Target, a DUF4286 family protein: MIIYNETYVVEASAEAEWLQWMRQEHIPAAMATGYFNSHKILEVVDSPNEGVTYCIQYLTDDMTKYYLFRDRHVHHLHTRHHQQFENRYVLFNSIMKTLN

Starting antibody Fv: VH: EVQLVQSGAEVKKPGSSVKVSCKASGYTFSDYVMSWVRQAPGQGLEWMGEINSLYDTEYYAQKFQGRVTITADESTSTAYMELSSLRSEDTAVYYCARAPLFSSFVLDYWGQGTLVTVSS VL: NFMLTQPHSVSESPGKTVTISCTRSSGKIKYFDVQWYQQRPGSAPTTVIYRDSDRPSGVPDRFSGSIDSSSNSASLTISGLKTEDEADYYCQSLDVSSPDLVFGGGTKLTVL

This is the structural model for those sequences.
Amino acid sequence: MIIYNETYVVEASAEAEWLQWMRQEHIPAAMATGYFNSHKILEVVDSPNEGVTYCIQYLTDDMTKYYLFRDRHVHHLHTRHHQQFENRYVLFNSIMKTLN
Amino acid sequence: EVQLVQSGAEVKKPGSSVKVSCKASGYTFSDYVMSWVRQAPGQGLEWMGEINSLYDTEYYAQKFQGRVTITADESTSTAYMELSSLRSEDTAVYYCARAPLFSSFVLDYWGQGTLVTVSS
Amino acid sequence: NFMLTQPHSVSESPGKTVTISCTRSSGKIKYFDVQWYQQRPGSAPTTVIYRDSDRPSGVPDRFSGSIDSSSNSASLTISGLKTEDEADYYCQSLDVSSPDLVFGGGTKLTVL
Repeated sequence: MIIYNETYVVEASAEAEWLQWMRQEHIPAAMATGYFNSHKILEVVDSPNEGVTYCIQYLTDDMTKYYLFRDRHVHHLHTRHHQQFENRYVLFNSIMKTLN
Repeated sequence: EVQLVQSGAEVKKPGSSVKVSCKASGYTFSDYVMSWVRQAPGQGLEWMGEINSLYDTEYYAQKFQGRVTITADESTSTAYMELSSLRSEDTAVYYCARAPLFSSFVLDYWGQGTLVTVSS
Repeated sequence: NFMLTQPHSVSESPGKTVTISCTRSSGKIKYFDVQWYQQRPGSAPTTVIYRDSDRPSGVPDRFSGSIDSSSNSASLTISGLKTEDEADYYCQSLDVSSPDLVFGGGTKLTVL
């Protein structure tokens, strides 16, 4: 199983607005592409970061599906998110494989 | 200025293969994906596949899977499309078209087209 | 496996406005950016709209693109029609869960 993880560090004052946008716009758009089987929204508790930290994890069974998502959709999704939340977040991502 | 210059027209027999070239200039070749699109006479546009030479990845339309091979030579800034087991239905103008790496669905510049005629 | 449906032809007089529709049969059009290509007879296509509504450099602002989520459709609108706008127009979007770029059937615009 492949996990595409996006870690967002969100300004505390933007948290409620950001989470609503993610649930209503961003995550539905990513899932609608058909490349992921499921997703998880995780709040990172006990984080050393200033602000609130969330992980959005998208699960797929094939690295090729992640590559297509990256090549077709990631830039557009991140641009829309940036237009909405400029200066109120930091984002990093990683690609992970389950070992069990 | 961006240019995509394709190889000349070809006449082929059924069952053979054709390889069309597309030489790019005016931009950094590996910053863009190269797609191939065909158009049968009097018909619409049909996407065949693409190559990302930076990551060495190819994607093919399901209809052409197993018959099309798309390659690139970065040293000459040239992409190639080879279609095998040709049939009369493959008679078309074949276009190369580039797309930005991160918006690989936007075909922003097109070659002049290459007519491939398949006849016995 | 989806379709983009366009009218076969449209016509309008110089100086007037025309709208070409592009309806997506499955999947929500708002999640899959729409491109529009112009093809004059005997020529390769050129891009007139990308990402639903953006214009490439050199494309006049009388070309505009829009999305209607309720009808699951895209529209290309050309105002101030000129005889040089007479061409075939293709919409294009992405398939769900496949690499395919899918084109509409094309619309022949005649400027009378």

The site comprised two largely helical stretches of the target, Glu25 to Tyr35 and Thr64 to Arg80, with Gly34 and Tyr35 in a loop. In the starting design, target Arg72 formed a salt bridge with VH Glu50 and was also contacted by CDR-H3 and CDR-L3, while CDR-L1 spanned both stretches.

All structures and binding outcomes described here were computed predictions, not experimental measurements. Each variant in the series was made from the running best and ranked against it. Binder residues are marked VH or VL, and numbering is sequential along each chain rather than following an antibody scheme.

## Trial 1: VL positions 31 and 94

VL Y31L + VL L94F was far less likely to bind than the starting design, by the model. VL Tyr31 had rested against target Pro28, Ala29 and Ala32, and VL Leu94 against target Arg72. The variant could not be placed reliably, so its contacts were unknown and neither mutation could be singled out.

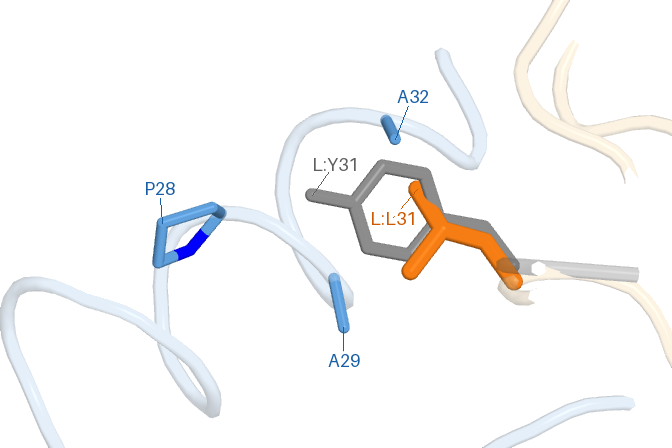
VL Y31L overlaid on the earlier design's pose, with the old side chain gray, the new one orange, and target Pro28, Ala29 and Ala32 blue. These views use one predicted model apiece and draw its polar contacts as dashes; the text goes by what most predictions agree on, which may be fewer bonds.

## Trial 2: VL positions 31 and 32

VL Y31F + VL F32Q was predicted to be severely damaging. It removed the hydroxyl of VL Tyr31 and the ring of VL Phe32, which had lain against target Thr33 and His73. Losing that aromatic packing was a plausible cause, but the mutations were not separated and no dependable binding geometry emerged.

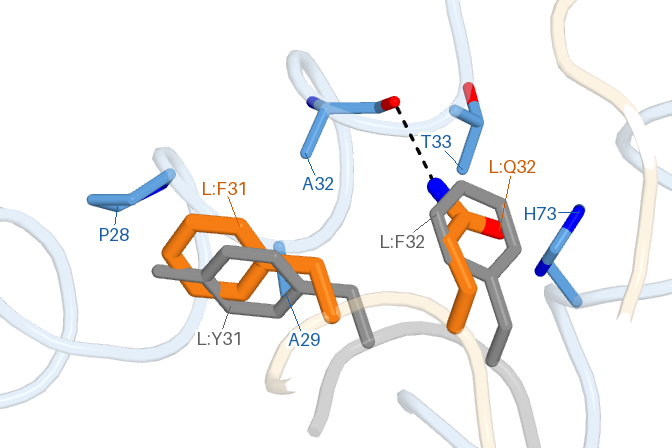
VL Y31F + VL F32Q with target Pro28, Ala29, Ala32, Thr33 and His73.

## Trial 3: VH position 55

VH Y55N left predicted binding about the same, and the starting design remained the running best. The CDR-H2 tyrosine had packed against target Arg70, which the shorter asparagine only grazed. That packing therefore appeared to contribute little.

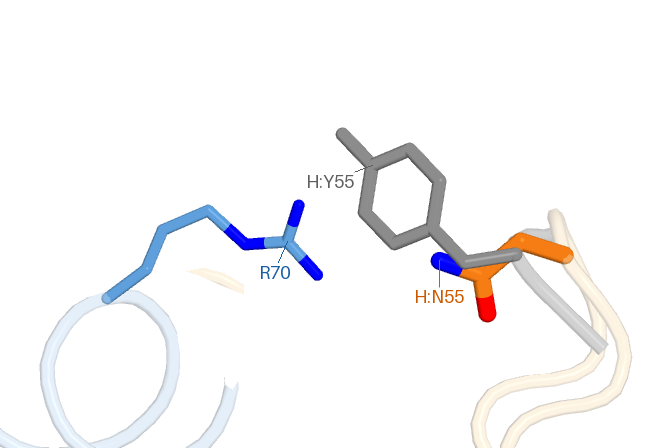
VH Y55N beside target Arg70.

## Trial 4: VH position 103 and VL position 97

VH S103D + VL S97G was computed to be favorable and became the running best. In CDR-H3, VH Ser103 had scarcely reached target Asp71 and His75, whereas aspartate packed against His75, whose imidazole could suit a nearby carboxylate. In CDR-L3, VL Gly97 kept the main-chain hydrogen bond to target Thr33 but gave up the serine's packing against target Gly34. Either mutation could have supplied the gain.

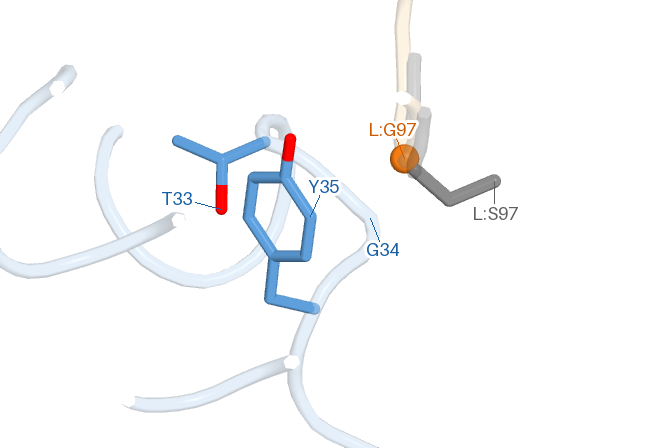
VL S97G with target Thr33, Gly34 and Tyr35.

## Trial 5: VH position 102

VH F102V was predicted to be tolerated, with no clear change, and was not carried forward. In the running best, the phenylalanine made only marginal contact with target Asp71 and His75. Valine did the same, suggesting that the ring was dispensable in this background.

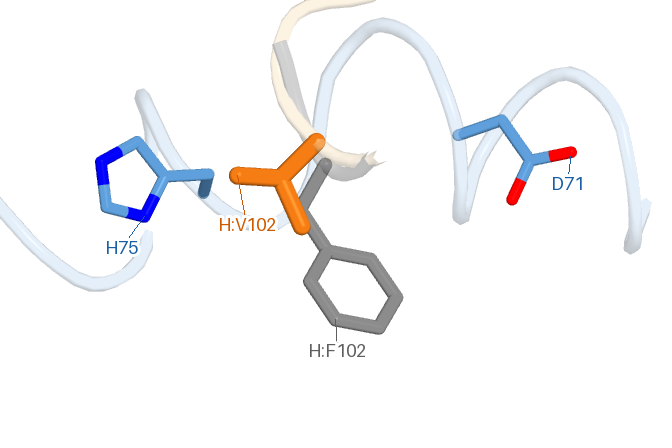
VH F102V near target Asp71 and His75.

## Trial 6: VL position 32

VL F32R was expected to reduce affinity. Arginine gave up the phenylalanine's packing against target Thr33 and His73, instead lying against target Ala32 and hydrogen bonding to its backbone. Other contacts shifted too: target His76 lost its packing with VL Asp33 and gained a hydrogen bond from VL Arg51. A flexible, charged side chain seemed a poor substitute for a ring bridging both stretches of the site.

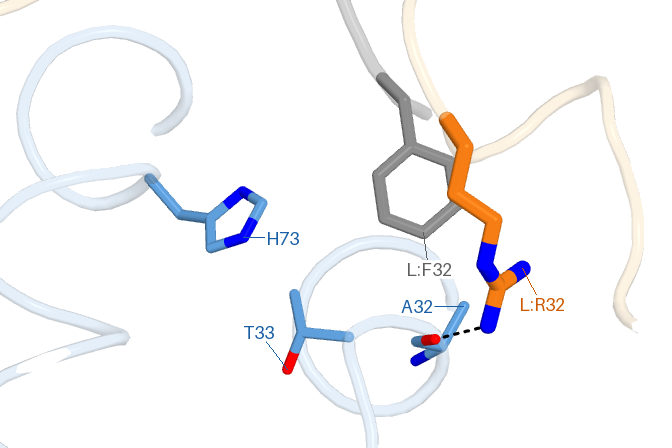
VL F32R with target Ala32, Thr33 and His73.

## Trial 7: VH position 104 and VL position 31

With VH S104H + VL Y31M, predicted binding was much weaker. Like the serine, VH His104 hydrogen bonded to target Arg72 and the backbone of target Asp71, but it also pressed against Asp71. VL Met31 retained contact with target Ala29 and Ala32 while losing Pro28. Added bulk at the first position or lost ring-to-proline packing at the second could have been responsible.

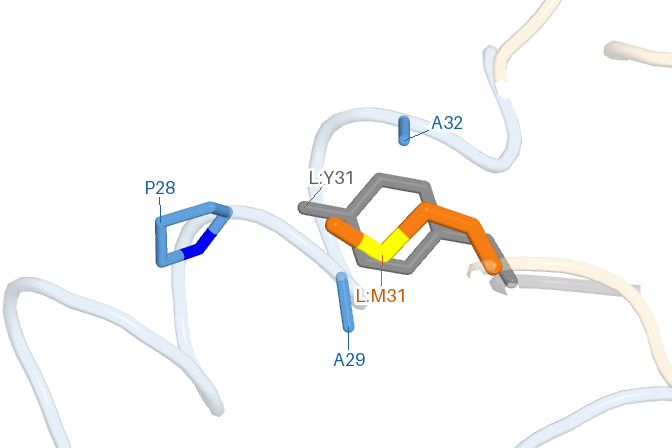
VL Y31M with target Pro28, Ala29 and Ala32.

## Trial 8: VH position 105

VH F105G was expected to enhance affinity and joined the running best. The phenylalanine had packed against target Arg72, which glycine hardly touched. However, VL Leu101 now met that arginine, VL Leu94 reached target His73, and VL Lys30 formed a salt bridge with target Glu25, although VL Arg51 lost its hydrogen bond to target His75. Removing the ring may have let VL settle more closely onto the target.

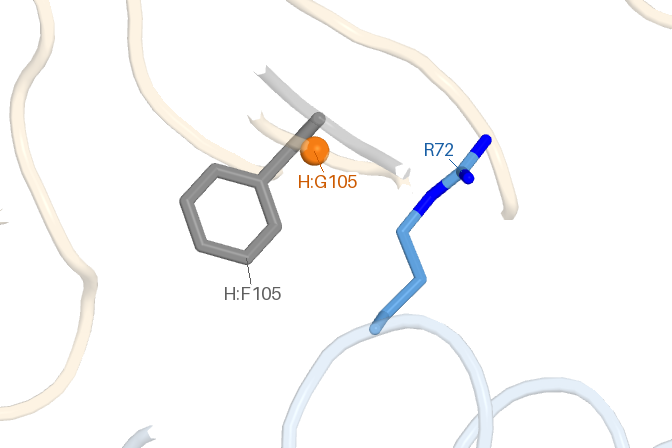
VH F105G beside target Arg72.

## Trial 9: VH positions 55 and 103

VH Y55T + VH D103E was computed to be unfavorable. Local contacts did not explain this: VH Thr55 only brushed target Arg70, as tyrosine did in the running best, and VH Glu103 kept the main-chain bond to target Asp71 and the packing against His75. Elsewhere, the VL Lys30 salt bridge disappeared, and VL Arg51 exchanged packing for a hydrogen bond at target His75.

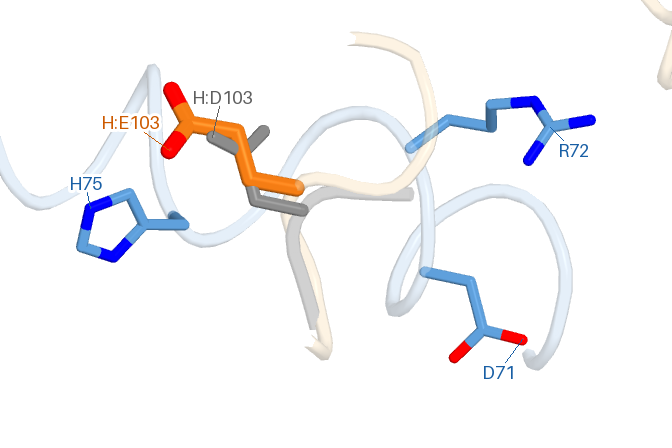
VH D103E with target Asp71, Arg72 and His75.

## Trial 10: VL position 98

By the model, VL S98L made the Fv less likely to bind. Its backbone hydrogen bond to target Tyr35 survived, and VH Tyr59 gained contact with target Thr64. However, VH Asp103, VL Lys30 and VL Leu94 lost their respective contacts with target His75, Glu25 and His73, suggesting that the larger, nonpolar side chain altered how the Fv sat.

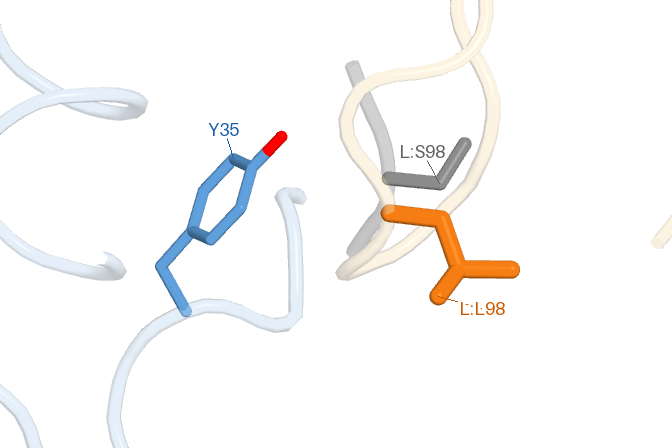
VL S98L beside target Tyr35.

## Trial 11: VH position 104

VH S104Y was predicted to be highly damaging. Serine had used both its backbone and its hydroxyl to hydrogen bond with target Arg72 and the main chain of target Asp71. Tyrosine packed against both residues but made none of those bonds, and neighbouring CDR-H3 packing and the VL Lys30 salt bridge were also lost. The ring was probably too large for this close polar fit.

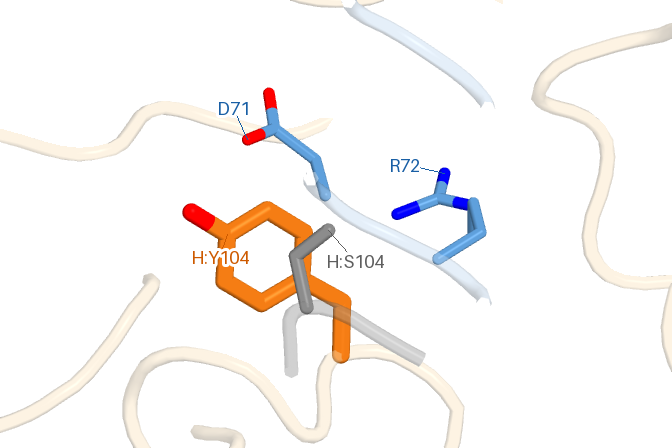
VH S104Y with target Asp71 and Arg72.

## Trial 12: VH position 104 and VL position 32

VH S104M + VL F32N was expected to reduce affinity sharply. Methionine, which lacks a hydroxyl, replaced the serine's hydrogen bonds to target Asp71 and Arg72 with packing alone. VL Asn32 made no persistent contact where phenylalanine had met target Thr33 and His73. Both losses plausibly mattered, and new contacts between VH Tyr59 and target Asp71 did not compensate.

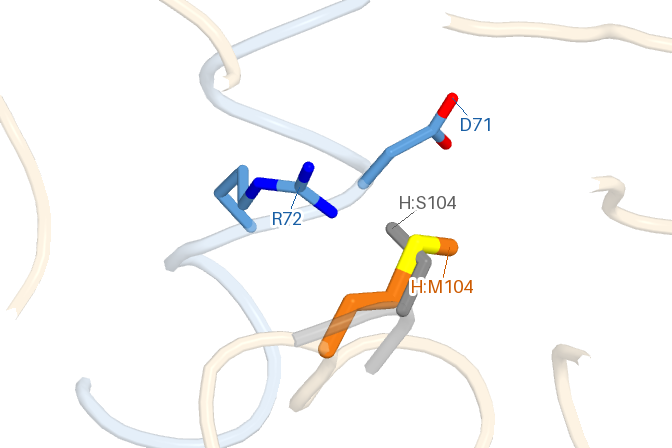
VH S104M with target Asp71 and Arg72.

## Trial 13: VH position 103

With VH D103K, predicted binding was weaker. Lysine preserved the main-chain bond to target Asp71 and the packing against His75, but the salt bridge from VL Lys30 to target Glu25 was lost. Charge reversal near target Arg72 and His75 may have contributed. Because the glutamate variant also ranked lower, albeit with a second mutation, length may have mattered as well.

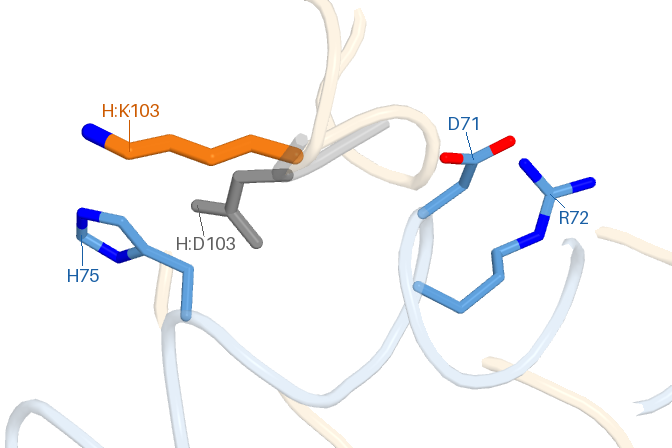
VH D103K with target Asp71, Arg72 and His75.

## Trial 14: VL position 97

VL G97K was computed to be roughly neutral, and glycine was retained. Lysine kept the main-chain hydrogen bond to target Thr33 and added packing against target Gly34. The position appeared to act mainly through its backbone, leaving latitude in the side chain.

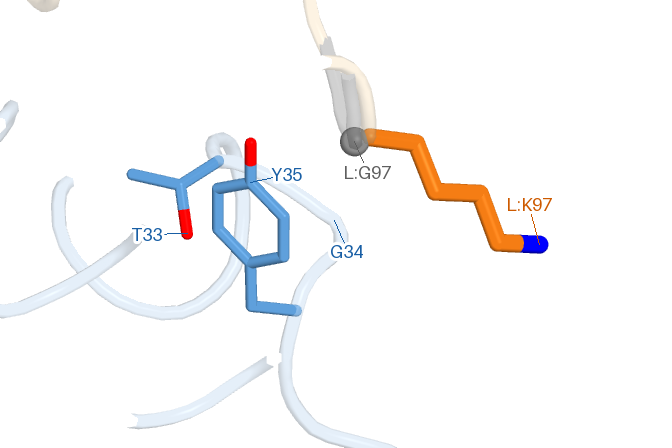
VL G97K with target Thr33, Gly34 and Tyr35.

## Trial 15: VH position 104

The model rated VH S104P far less likely to bind. Proline has neither a hydroxyl nor a backbone amide hydrogen, and it merely rested against target Arg72, making none of the serine's hydrogen bonds. Adjacent VH Asp103 also lost its hold on target Asp71 and His75, possibly because the rigid ring reshaped the loop.

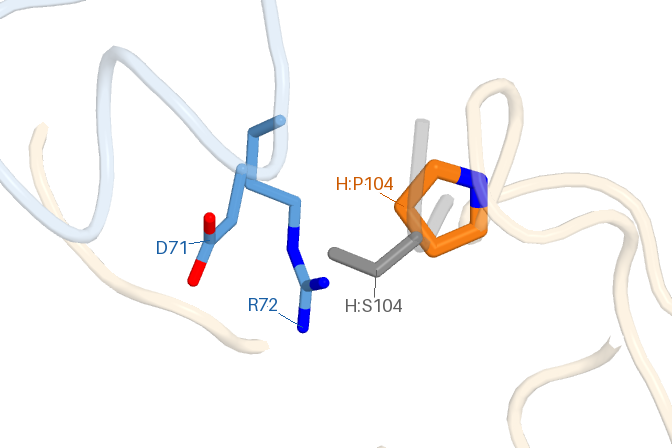
VH S104P with target Asp71 and Arg72.

## Trial 16: VL position 95

VL D95A was predicted to be advantageous and entered the running best. The CDR-L3 aspartate had no stable target contact, and alanine only skimmed target Thr33 and His73, so direct contacts did not account for the gain. Removing a carboxylate near the interface may have lowered the cost of shedding water.

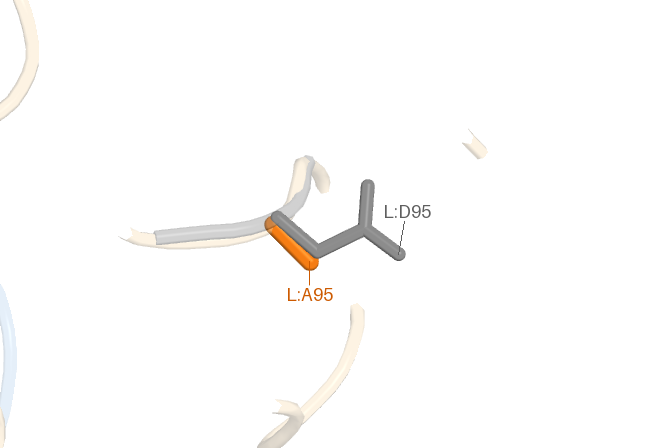
VL D95A, with no target residue close enough to be drawn.

## Trial 17: VH position 105

VH G105I was computed to be unfavorable, so glycine stayed. Isoleucine restored the packing against target Arg72 that glycine lacked, and VL Arg51 regained its hydrogen bond to target His75. Both features had also accompanied phenylalanine, suggesting that bulk here cost more than its contacts returned.

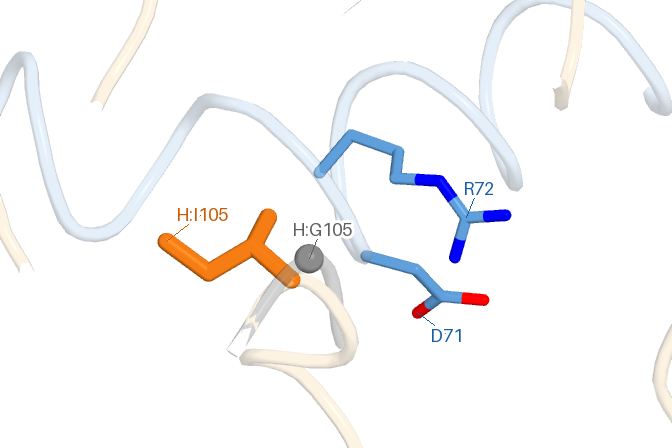
VH G105I with target Asp71 and Arg72.

## Final design and site preferences

The best design overall carried VH S103D + VH F105G + VL D95A + VL S97G, and its predicted binding was far stronger than that of the start, with a confidently modelled interface.

Final sequence: VH: EVQLVQSGAEVKKPGSSVKVSCKASGYTFSDYVMSWVRQAPGQGLEWMGEINSLYDTEYYAQKFQGRVTITADESTSTAYMELSSLRSEDTAVYYCARAPLFDSGVLDYWGQGTLVTVSS VL: NFMLTQPHSVSESPGKTVTISCTRSSGKIKYFDVQWYQQRPGSAPTTVIYRDSDRPSGVPDRFSGSIDSSSNSASLTISGLKTEDEADYYCQSLAVGSPDLVFGGGTKLTVL

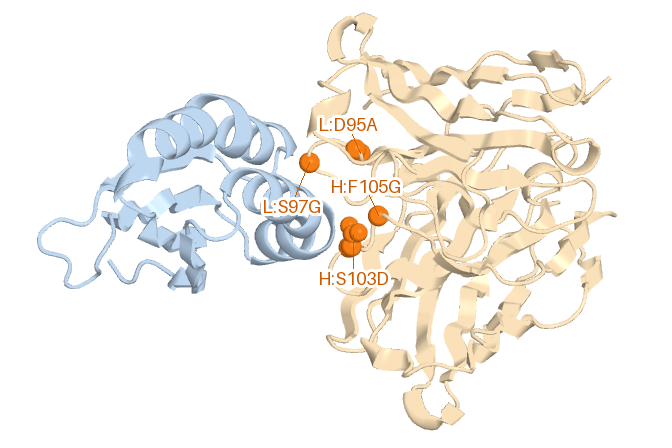
The final complex, with the target pale blue, the binder pale orange and side chains that differ from the start as orange spheres.

The predictions favored a close polar fit between CDR-H3 and target Asp71 and Arg72. Serine at VH 104 supplied hydrogen bonds there, and every variant replacing it ranked far lower, including those with tyrosine or proline alone. Beside it, the preferred residues were glycine at VH 105 and a short, acidic aspartate at VH 103, against target His75. VH Glu50, never varied, paired with target Arg72, which VL Leu94, Pro99 and Leu101 also contacted.

In CDR-L1, the predictions favored aromatic rings: VL Phe32 across target Thr33 and His73, and VL Tyr31 over target Pro28, Ala29 and Ala32, although the tyrosine was only changed alongside other mutations. Small residues were preferred at VL 95 and VL 98, while VH 55, VH 102 and VL 97 each tolerated a substitution. By the model, the changes to avoid were bulk at VH 104, VH 105 or VL 98, proline at VH 104, lysine at VH 103, and loss of the CDR-L1 rings.